# Mutating a nanobody against an ArnR1-like winged helix-turn-helix protein

The target is an ArnR1-like winged helix-turn-helix domain-containing protein from the PVC group.

Target sequence: MKKATTKDELFLIKLYELAVAKGGPEEEIDRYVIGRAIGQNNHGIDTIIKHLAQANFIKKCSDNCIYLTPHGIKLVEYLREERG

Starting nanobody, numbered sequentially along the chain: QVQLVESGGGLVQAGGSLRLSCAASGSFDFILREGWYRQAPGKQRELVATITILGRIDYADSVKGRFTISRDNAKNTVYLQMNSLKPEDTAVYYCRHIILIGLEIYDYWGQGTQVTVSS

All structures and effects on binding described here are computed predictions, not measurements.

## Round 1: Arg56Gly/Leu103Gln

The binder's Arg56, in CDR2, touches target Thr5 and forms a salt bridge with Glu9, while its Leu103, in CDR3, rests against target Pro70. The double mutation is predicted to be strongly deleterious. No reliable binding pose emerges. Losing either the charge pair or the hydrophobic contact could be responsible.

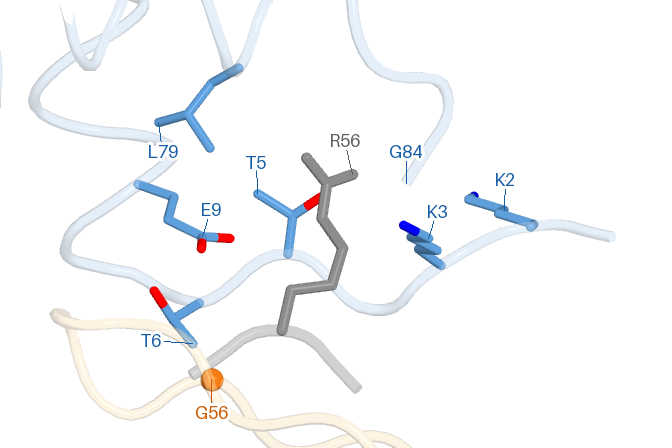
Arg56Gly near target Thr5, Thr6 and Glu9, with the old side chain in gray, the new residue in orange and the target in blue. Only one of the repeated predictions is pictured each time, with dashes for its possible hydrogen bonds; a bond that most other predictions lack is treated as absent in the text.

## Round 2: Leu54Asp/Arg56Gly

In CDR2, Leu54 lies against target Asp8, Glu9 and Leu75 and makes a backbone hydrogen bond to Thr6; binder Arg56 pairs with that same Glu9. Predicted affinity falls sharply, and the nanobody cannot be placed with confidence. Putting a carboxylate beside two acidic residues while removing a positive charge probably creates repulsion.

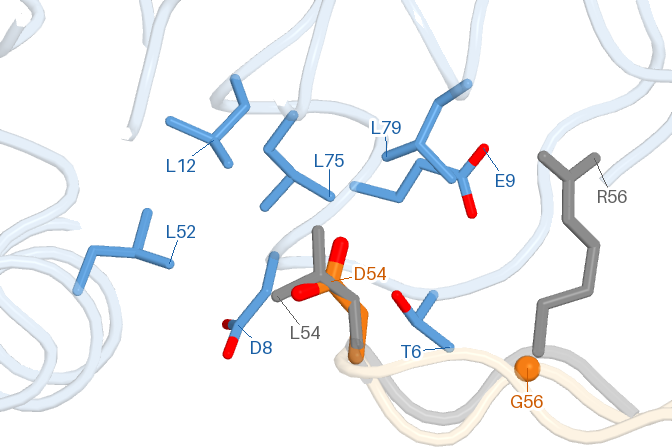
Leu54Asp/Arg56Gly laid onto the earlier design's pose, with target Thr6, Asp8, Glu9 and Leu75.

## Round 3: Leu32Arg

Leu32, in CDR1, contacts target Tyr78. The predicted effect of arginine here is strongly negative. There is no dependable pose to inspect, but a charged group seems a poor match for the hydrophobic helix face around target Leu75 and Tyr78.

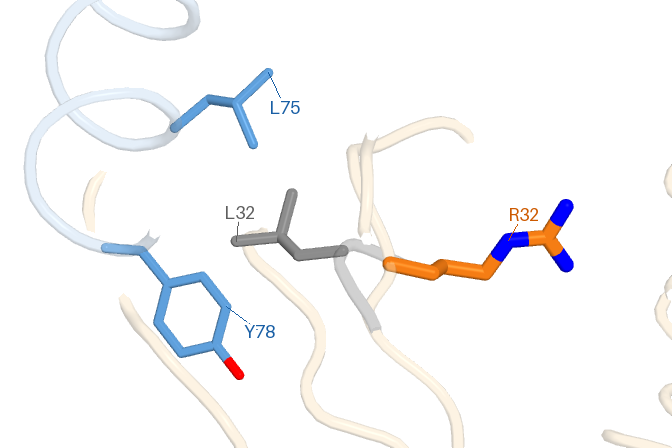
Leu32Arg laid onto the earlier design's pose, beside target Leu75 and Tyr78.

## Round 4: Leu100Asp

Leu100, in CDR3, sits against target His71 and Lys74. The mutation is predicted to be neutral and is not kept. Asp100 hydrogen-bonds to target His71, and binder Leu32 and Leu103 gain packing. However, binder Gly102 loses its backbone bond to that histidine and Ile105 leaves target Tyr78, so gains and losses may cancel.

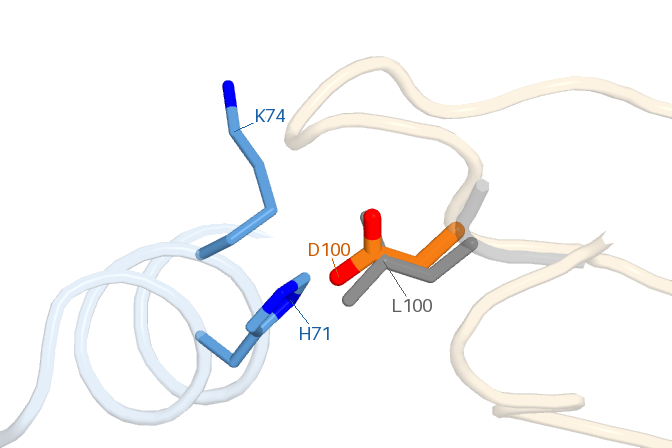
Leu100Asp with target His71 and Lys74.

## Round 5: Ile98Val

Ile98, in CDR3, touches target Tyr78. Predicted affinity is essentially unchanged, and the starting nanobody remains the best design so far. Valine still reaches the ring, suggesting that isoleucine's extra carbon contributes little.

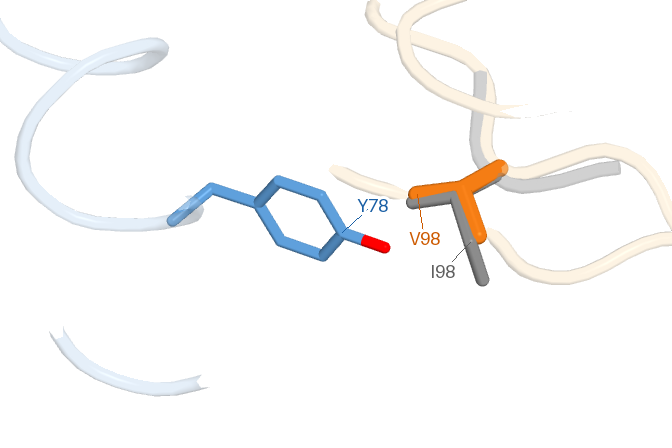
Ile98Val beside target Tyr78.

## Round 6: Phe30His

Phe30, in CDR1, lies against target Phe57 and His71. Histidine is expected to enhance affinity greatly, and this variant becomes the best design so far.

His30 keeps both contacts, also touches target Ala55, and hydrogen-bonds to its backbone. Nearby, binder Leu32 reaches target Leu75. The likely advantage is that imidazole preserves a flat ring for packing while satisfying a backbone polar group, which phenylalanine cannot do.

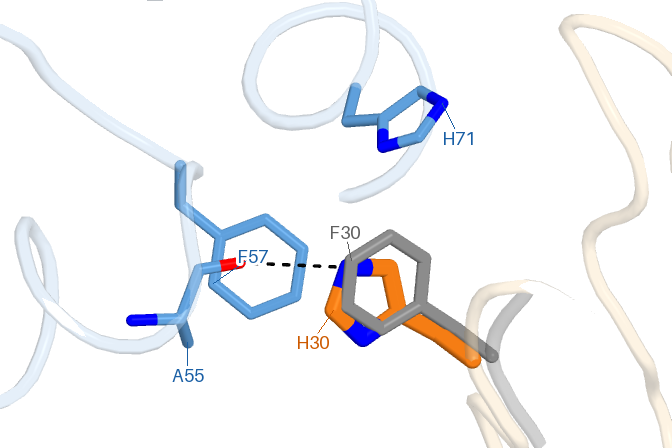
Phe30His with target Ala55, Phe57 and His71.

## Round 7: Asp29Leu/Arg33Val/Ile98Leu

In CDR1, Asp29 touches target His71, and Arg33 contacts target Tyr78 and forms a salt bridge with Glu82. Binder Ile98 meets the same tyrosine. Together the mutations are predicted to be strongly deleterious. The complex is too uncertain to interpret, and the loss cannot be assigned to any one of them.

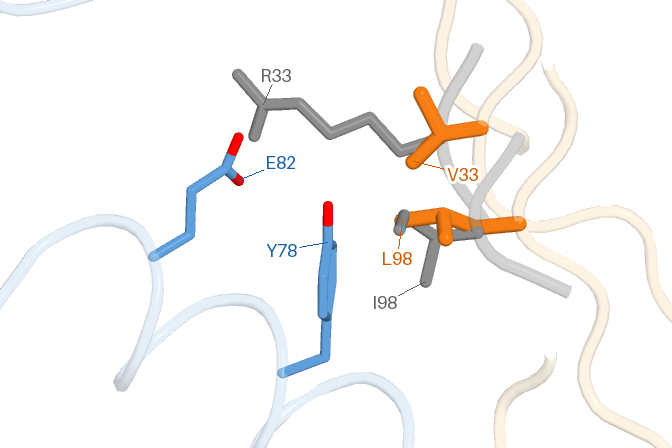
Arg33Val and Ile98Leu with target Tyr78 and Glu82.

## Round 8: Leu54Tyr

Binder Leu54 fits against target Asp8, Glu9 and Leu75, with a backbone hydrogen bond to Thr6. With tyrosine, predicted affinity falls steeply. The ring still touches the two acidic residues and reaches target Leu52 and Phe57, but loses Leu75 and the Thr6 bond. Binder His30 also parts from target His71. Tyrosine probably needs too much room to sit as leucine does.

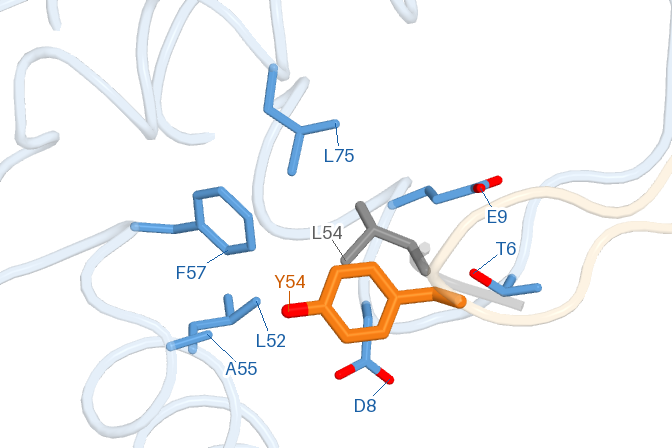
Leu54Tyr among target Thr6, Asp8, Glu9, Leu52, Phe57 and Leu75.

## Round 9: Leu32Ile/Arg33Ala

Binder Leu32 contacts target Leu75 and Tyr78, while Arg33 touches target Tyr78 and pairs with Glu82. The predicted effect is neutral, and neither mutation is carried forward. Ile32 keeps both contacts, and Ala33 still meets the tyrosine. The lost salt bridge therefore appears dispensable, unless isoleucine compensates for it.

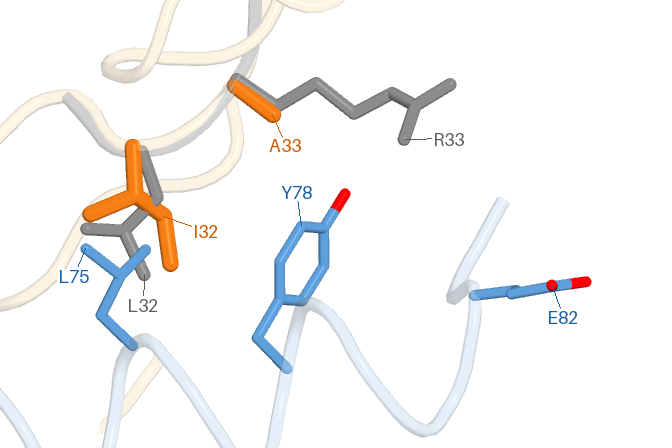
Leu32Ile/Arg33Ala with target Leu75, Tyr78 and Glu82.

## Round 10: Leu100Phe

Binder Leu100 rests on target His71 and Lys74. Phenylalanine is expected to reduce affinity greatly. It keeps both partners and adds target Leu75, but other binder residues lose out: Asp29 leaves target His71, Leu32 leaves target Tyr78, and Leu103 loses its backbone hydrogen bond to target Lys74. The larger ring seems to gain its own packing by displacing its neighbours.

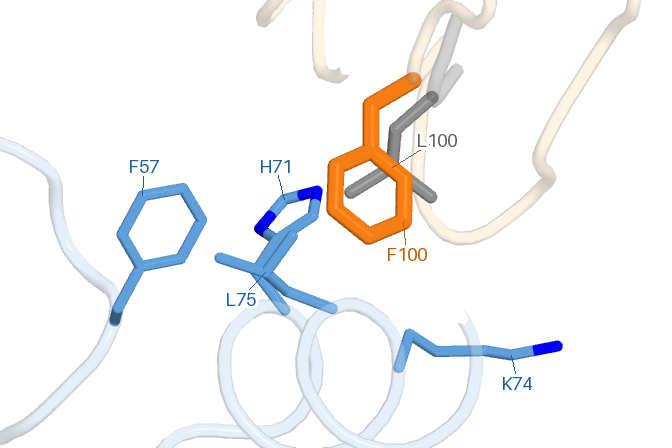
Leu100Phe with target Phe57, His71, Lys74 and Leu75.

## Round 11: Leu103Ile

Binder Leu103 touches target Pro70 and makes a backbone hydrogen bond to Lys74. The mutation is predicted to be deleterious. Ile103 only grazes those two residues. Although the side chains are isomers, isoleucine branches closer to the backbone, which may keep the loop from settling against the helix.

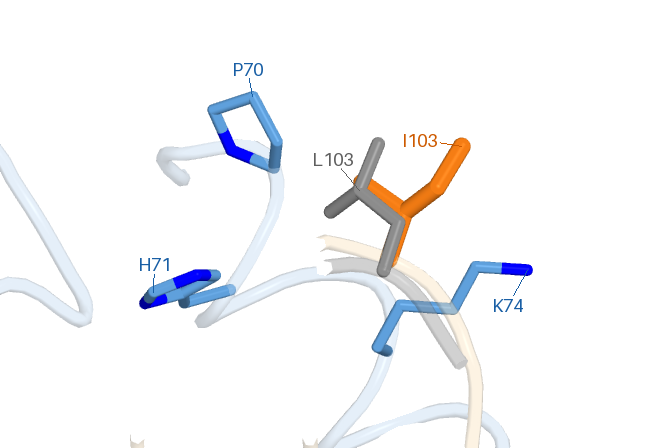
Leu103Ile with target Pro70, His71 and Lys74.

## Round 12: Arg56Tyr/Ile105Tyr

Binder Arg56 pairs with target Glu9, and Ile105, in CDR3, contacts target Tyr78. The predicted effect is strongly negative.

Tyr56 touches target Ala4, Thr5 and Arg83, while Tyr105 lies against target Lys74 and Tyr78 and hydrogen-bonds to their backbone. These gains may not repay the lost salt bridge and the looser fit of CDR1 against target Ala55 and Leu75, though the two mutations cannot be separated.

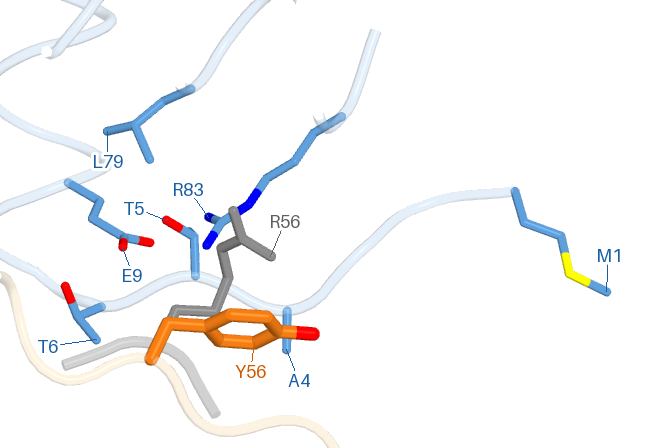
Arg56Tyr with target Ala4, Thr5, Glu9 and Arg83.

## Round 13: Arg33Glu/Leu100Asp/Ile105Leu

Binder Arg33 pairs with target Glu82 and, like Ile105, touches target Tyr78. Binder Leu100 contacts target His71 and Lys74. Predicted affinity rises, and all three mutations join His30 in the best design so far.

Glu33 hydrogen-bonds to target Tyr78 and forms a salt bridge with Arg83. Asp100 hydrogen-bonds to target His71 in place of binder Gly102, and Leu105 spans target Lys74 and Tyr78. Leu100Asp alone is predicted to be neutral in round 4, so the gain may come from the other mutations or from the combination.

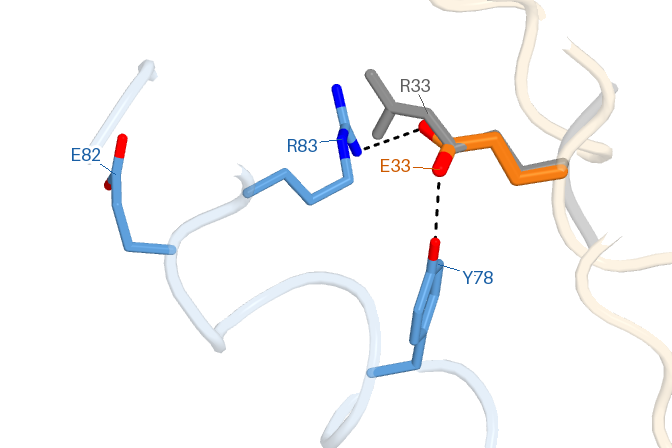
Arg33Glu with target Tyr78, Glu82 and Arg83.

## Round 14: His30Phe/Glu33Arg

Two binder positions revert: His30, which hydrogen-bonds to the backbone of target Ala55, and Glu33, which engages target Tyr78 and Arg83. The pair is predicted to be strongly deleterious. Phe30 keeps the ring contacts and Arg33 regains target Glu82, but both hydrogen bonds disappear. This agrees with round 6 on the value of histidine, without isolating the part played by Glu33.

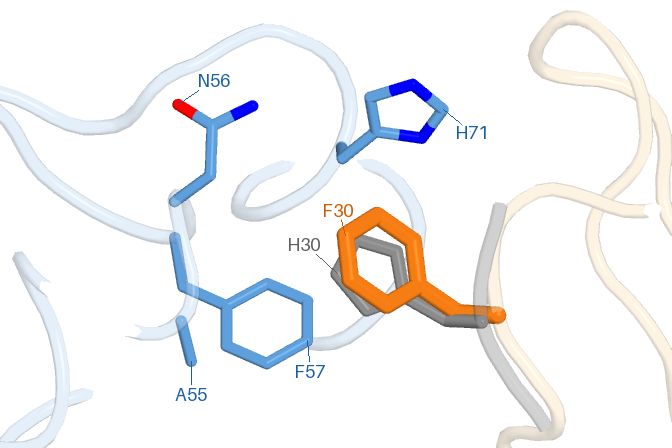
His30Phe with target Ala55, Asn56, Phe57 and His71.

## Round 15: Leu32Phe/Tyr59Asp

Binder Leu32 touches target Leu75 and Tyr78, whereas Tyr59, in CDR2, has no consistent contact with the target. The pair is predicted to be beneficial, and both mutations enter the best design so far.

Phe32 keeps leucine's partners and adds target Phe57 and Lys74, while Asp59 also lacks a stable partner. Fuller coverage of the hydrophobic patch is a plausible explanation, although an indirect contribution from Asp59 cannot be excluded.

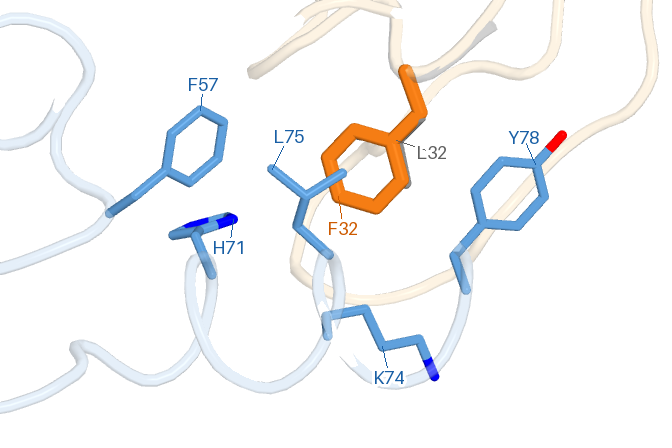
Leu32Phe with target Phe57, Lys74, Leu75 and Tyr78.

## Round 16: Phe32Trp

Binder Phe32 nestles among target Phe57, Lys74, Leu75 and Tyr78. With tryptophan, predicted affinity falls sharply. Trp32 loses target Phe57, and binder Glu33 and Leu105 lose their packing against target Tyr78 and Lys74, respectively. The indole probably exceeds the space available.

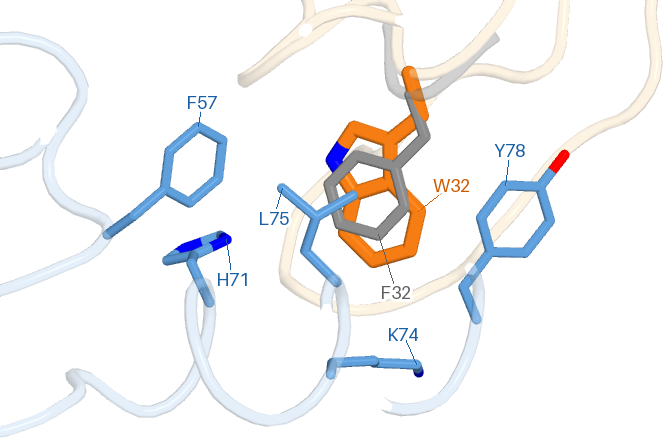
Phe32Trp with target Phe57, Lys74, Leu75 and Tyr78.

## Round 17: Phe32Leu/Glu33Arg/Arg56Phe

Binder Phe32 covers the patch around target Leu75, Glu33 hydrogen-bonds to target Tyr78, and Arg56 touches target Thr5 and pairs with Glu9. The combination is expected to reduce affinity greatly.

Leu32 gives up target Phe57 and Lys74, and Arg33 trades target Tyr78 for Glu82. Phe56 meets target Lys3, Ala4, Thr5 and Arg83 but cannot form a salt bridge. Any of these changes could contribute.

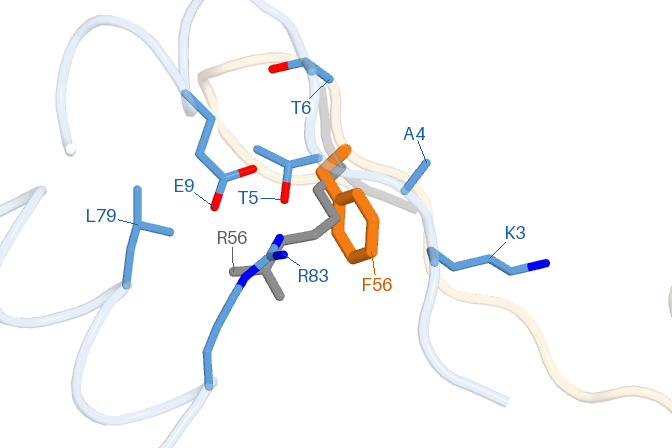
Arg56Phe with target Lys3, Ala4, Thr5, Glu9 and Arg83.

## Round 18: Gly55Ala

Gly55, in CDR2, only brushes target Thr6. Alanine is predicted to be neutral and is not kept. Its contact is just as slight, and although binder Ile57 now reaches target Lys3, the added methyl group seems to matter little.

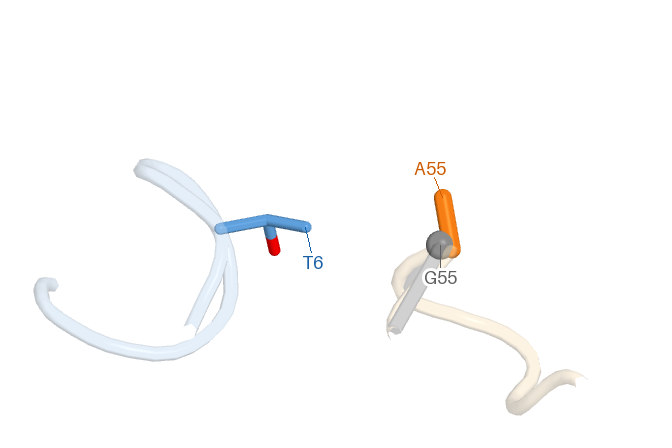
Gly55Ala beside target Thr6.

## The final design

The best design overall comes from round 15 and carries Phe30His/Leu32Phe/Arg33Glu/Tyr59Asp/Leu100Asp/Ile105Leu. Its predicted affinity is far above that of the starting nanobody, and its interface is modelled with confidence.

Final sequence: QVQLVESGGGLVQAGGSLRLSCAASGSFDHIFEEGWYRQAPGKQRELVATITILGRIDDADSVKGRFTISRDNAKNTVYLQMNSLKPEDTAVYYCRHIIDIGLELYDYWGQGTQVTVSS

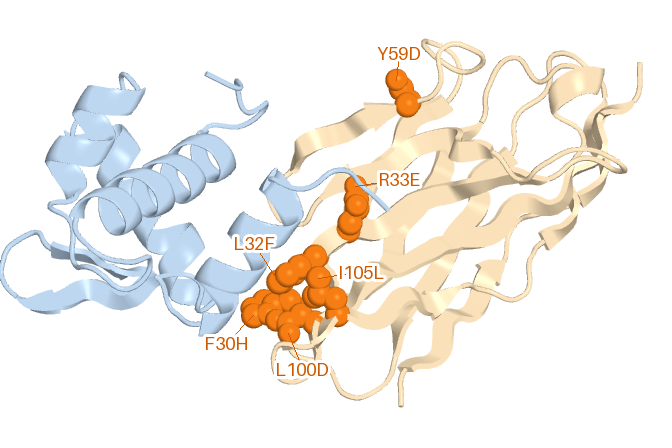
The final complex, with the target in pale blue, the binder in pale orange and the side chains that differ from the start as orange spheres.

## What this target wants from a binder

The predictions favor closely fitted hydrophobic side chains over target Phe57, Leu75 and Tyr78, supplied by binder Phe32, Ile53, Leu54, Ile98 and Leu105. Position 32 accepts leucine or isoleucine and holds phenylalanine in the best design, while position 98 tolerates valine.

Around this patch, they favor well-placed polar groups. The clearest case is binder His30, a ring that also hydrogen-bonds to the backbone of target Ala55. Binder Arg56 is worth keeping opposite target Glu9: every variant replacing it is predicted to be much worse, although each carries other mutations too. Binder Glu33 and Asp100 hydrogen-bond to target Tyr78 and His71, but neither shows a predicted benefit in isolation. In the final model, target Arg83 pairs with binder Asp58 instead of Glu33.

The predictions disfavor charge at the binder's hydrophobic positions (Arg32, and probably Asp54), oversized rings (Trp32, Tyr54 and Phe100), and isoleucine in place of Leu103. Added bulk looks useful only when the neighbouring packing and backbone hydrogen bonds survive it.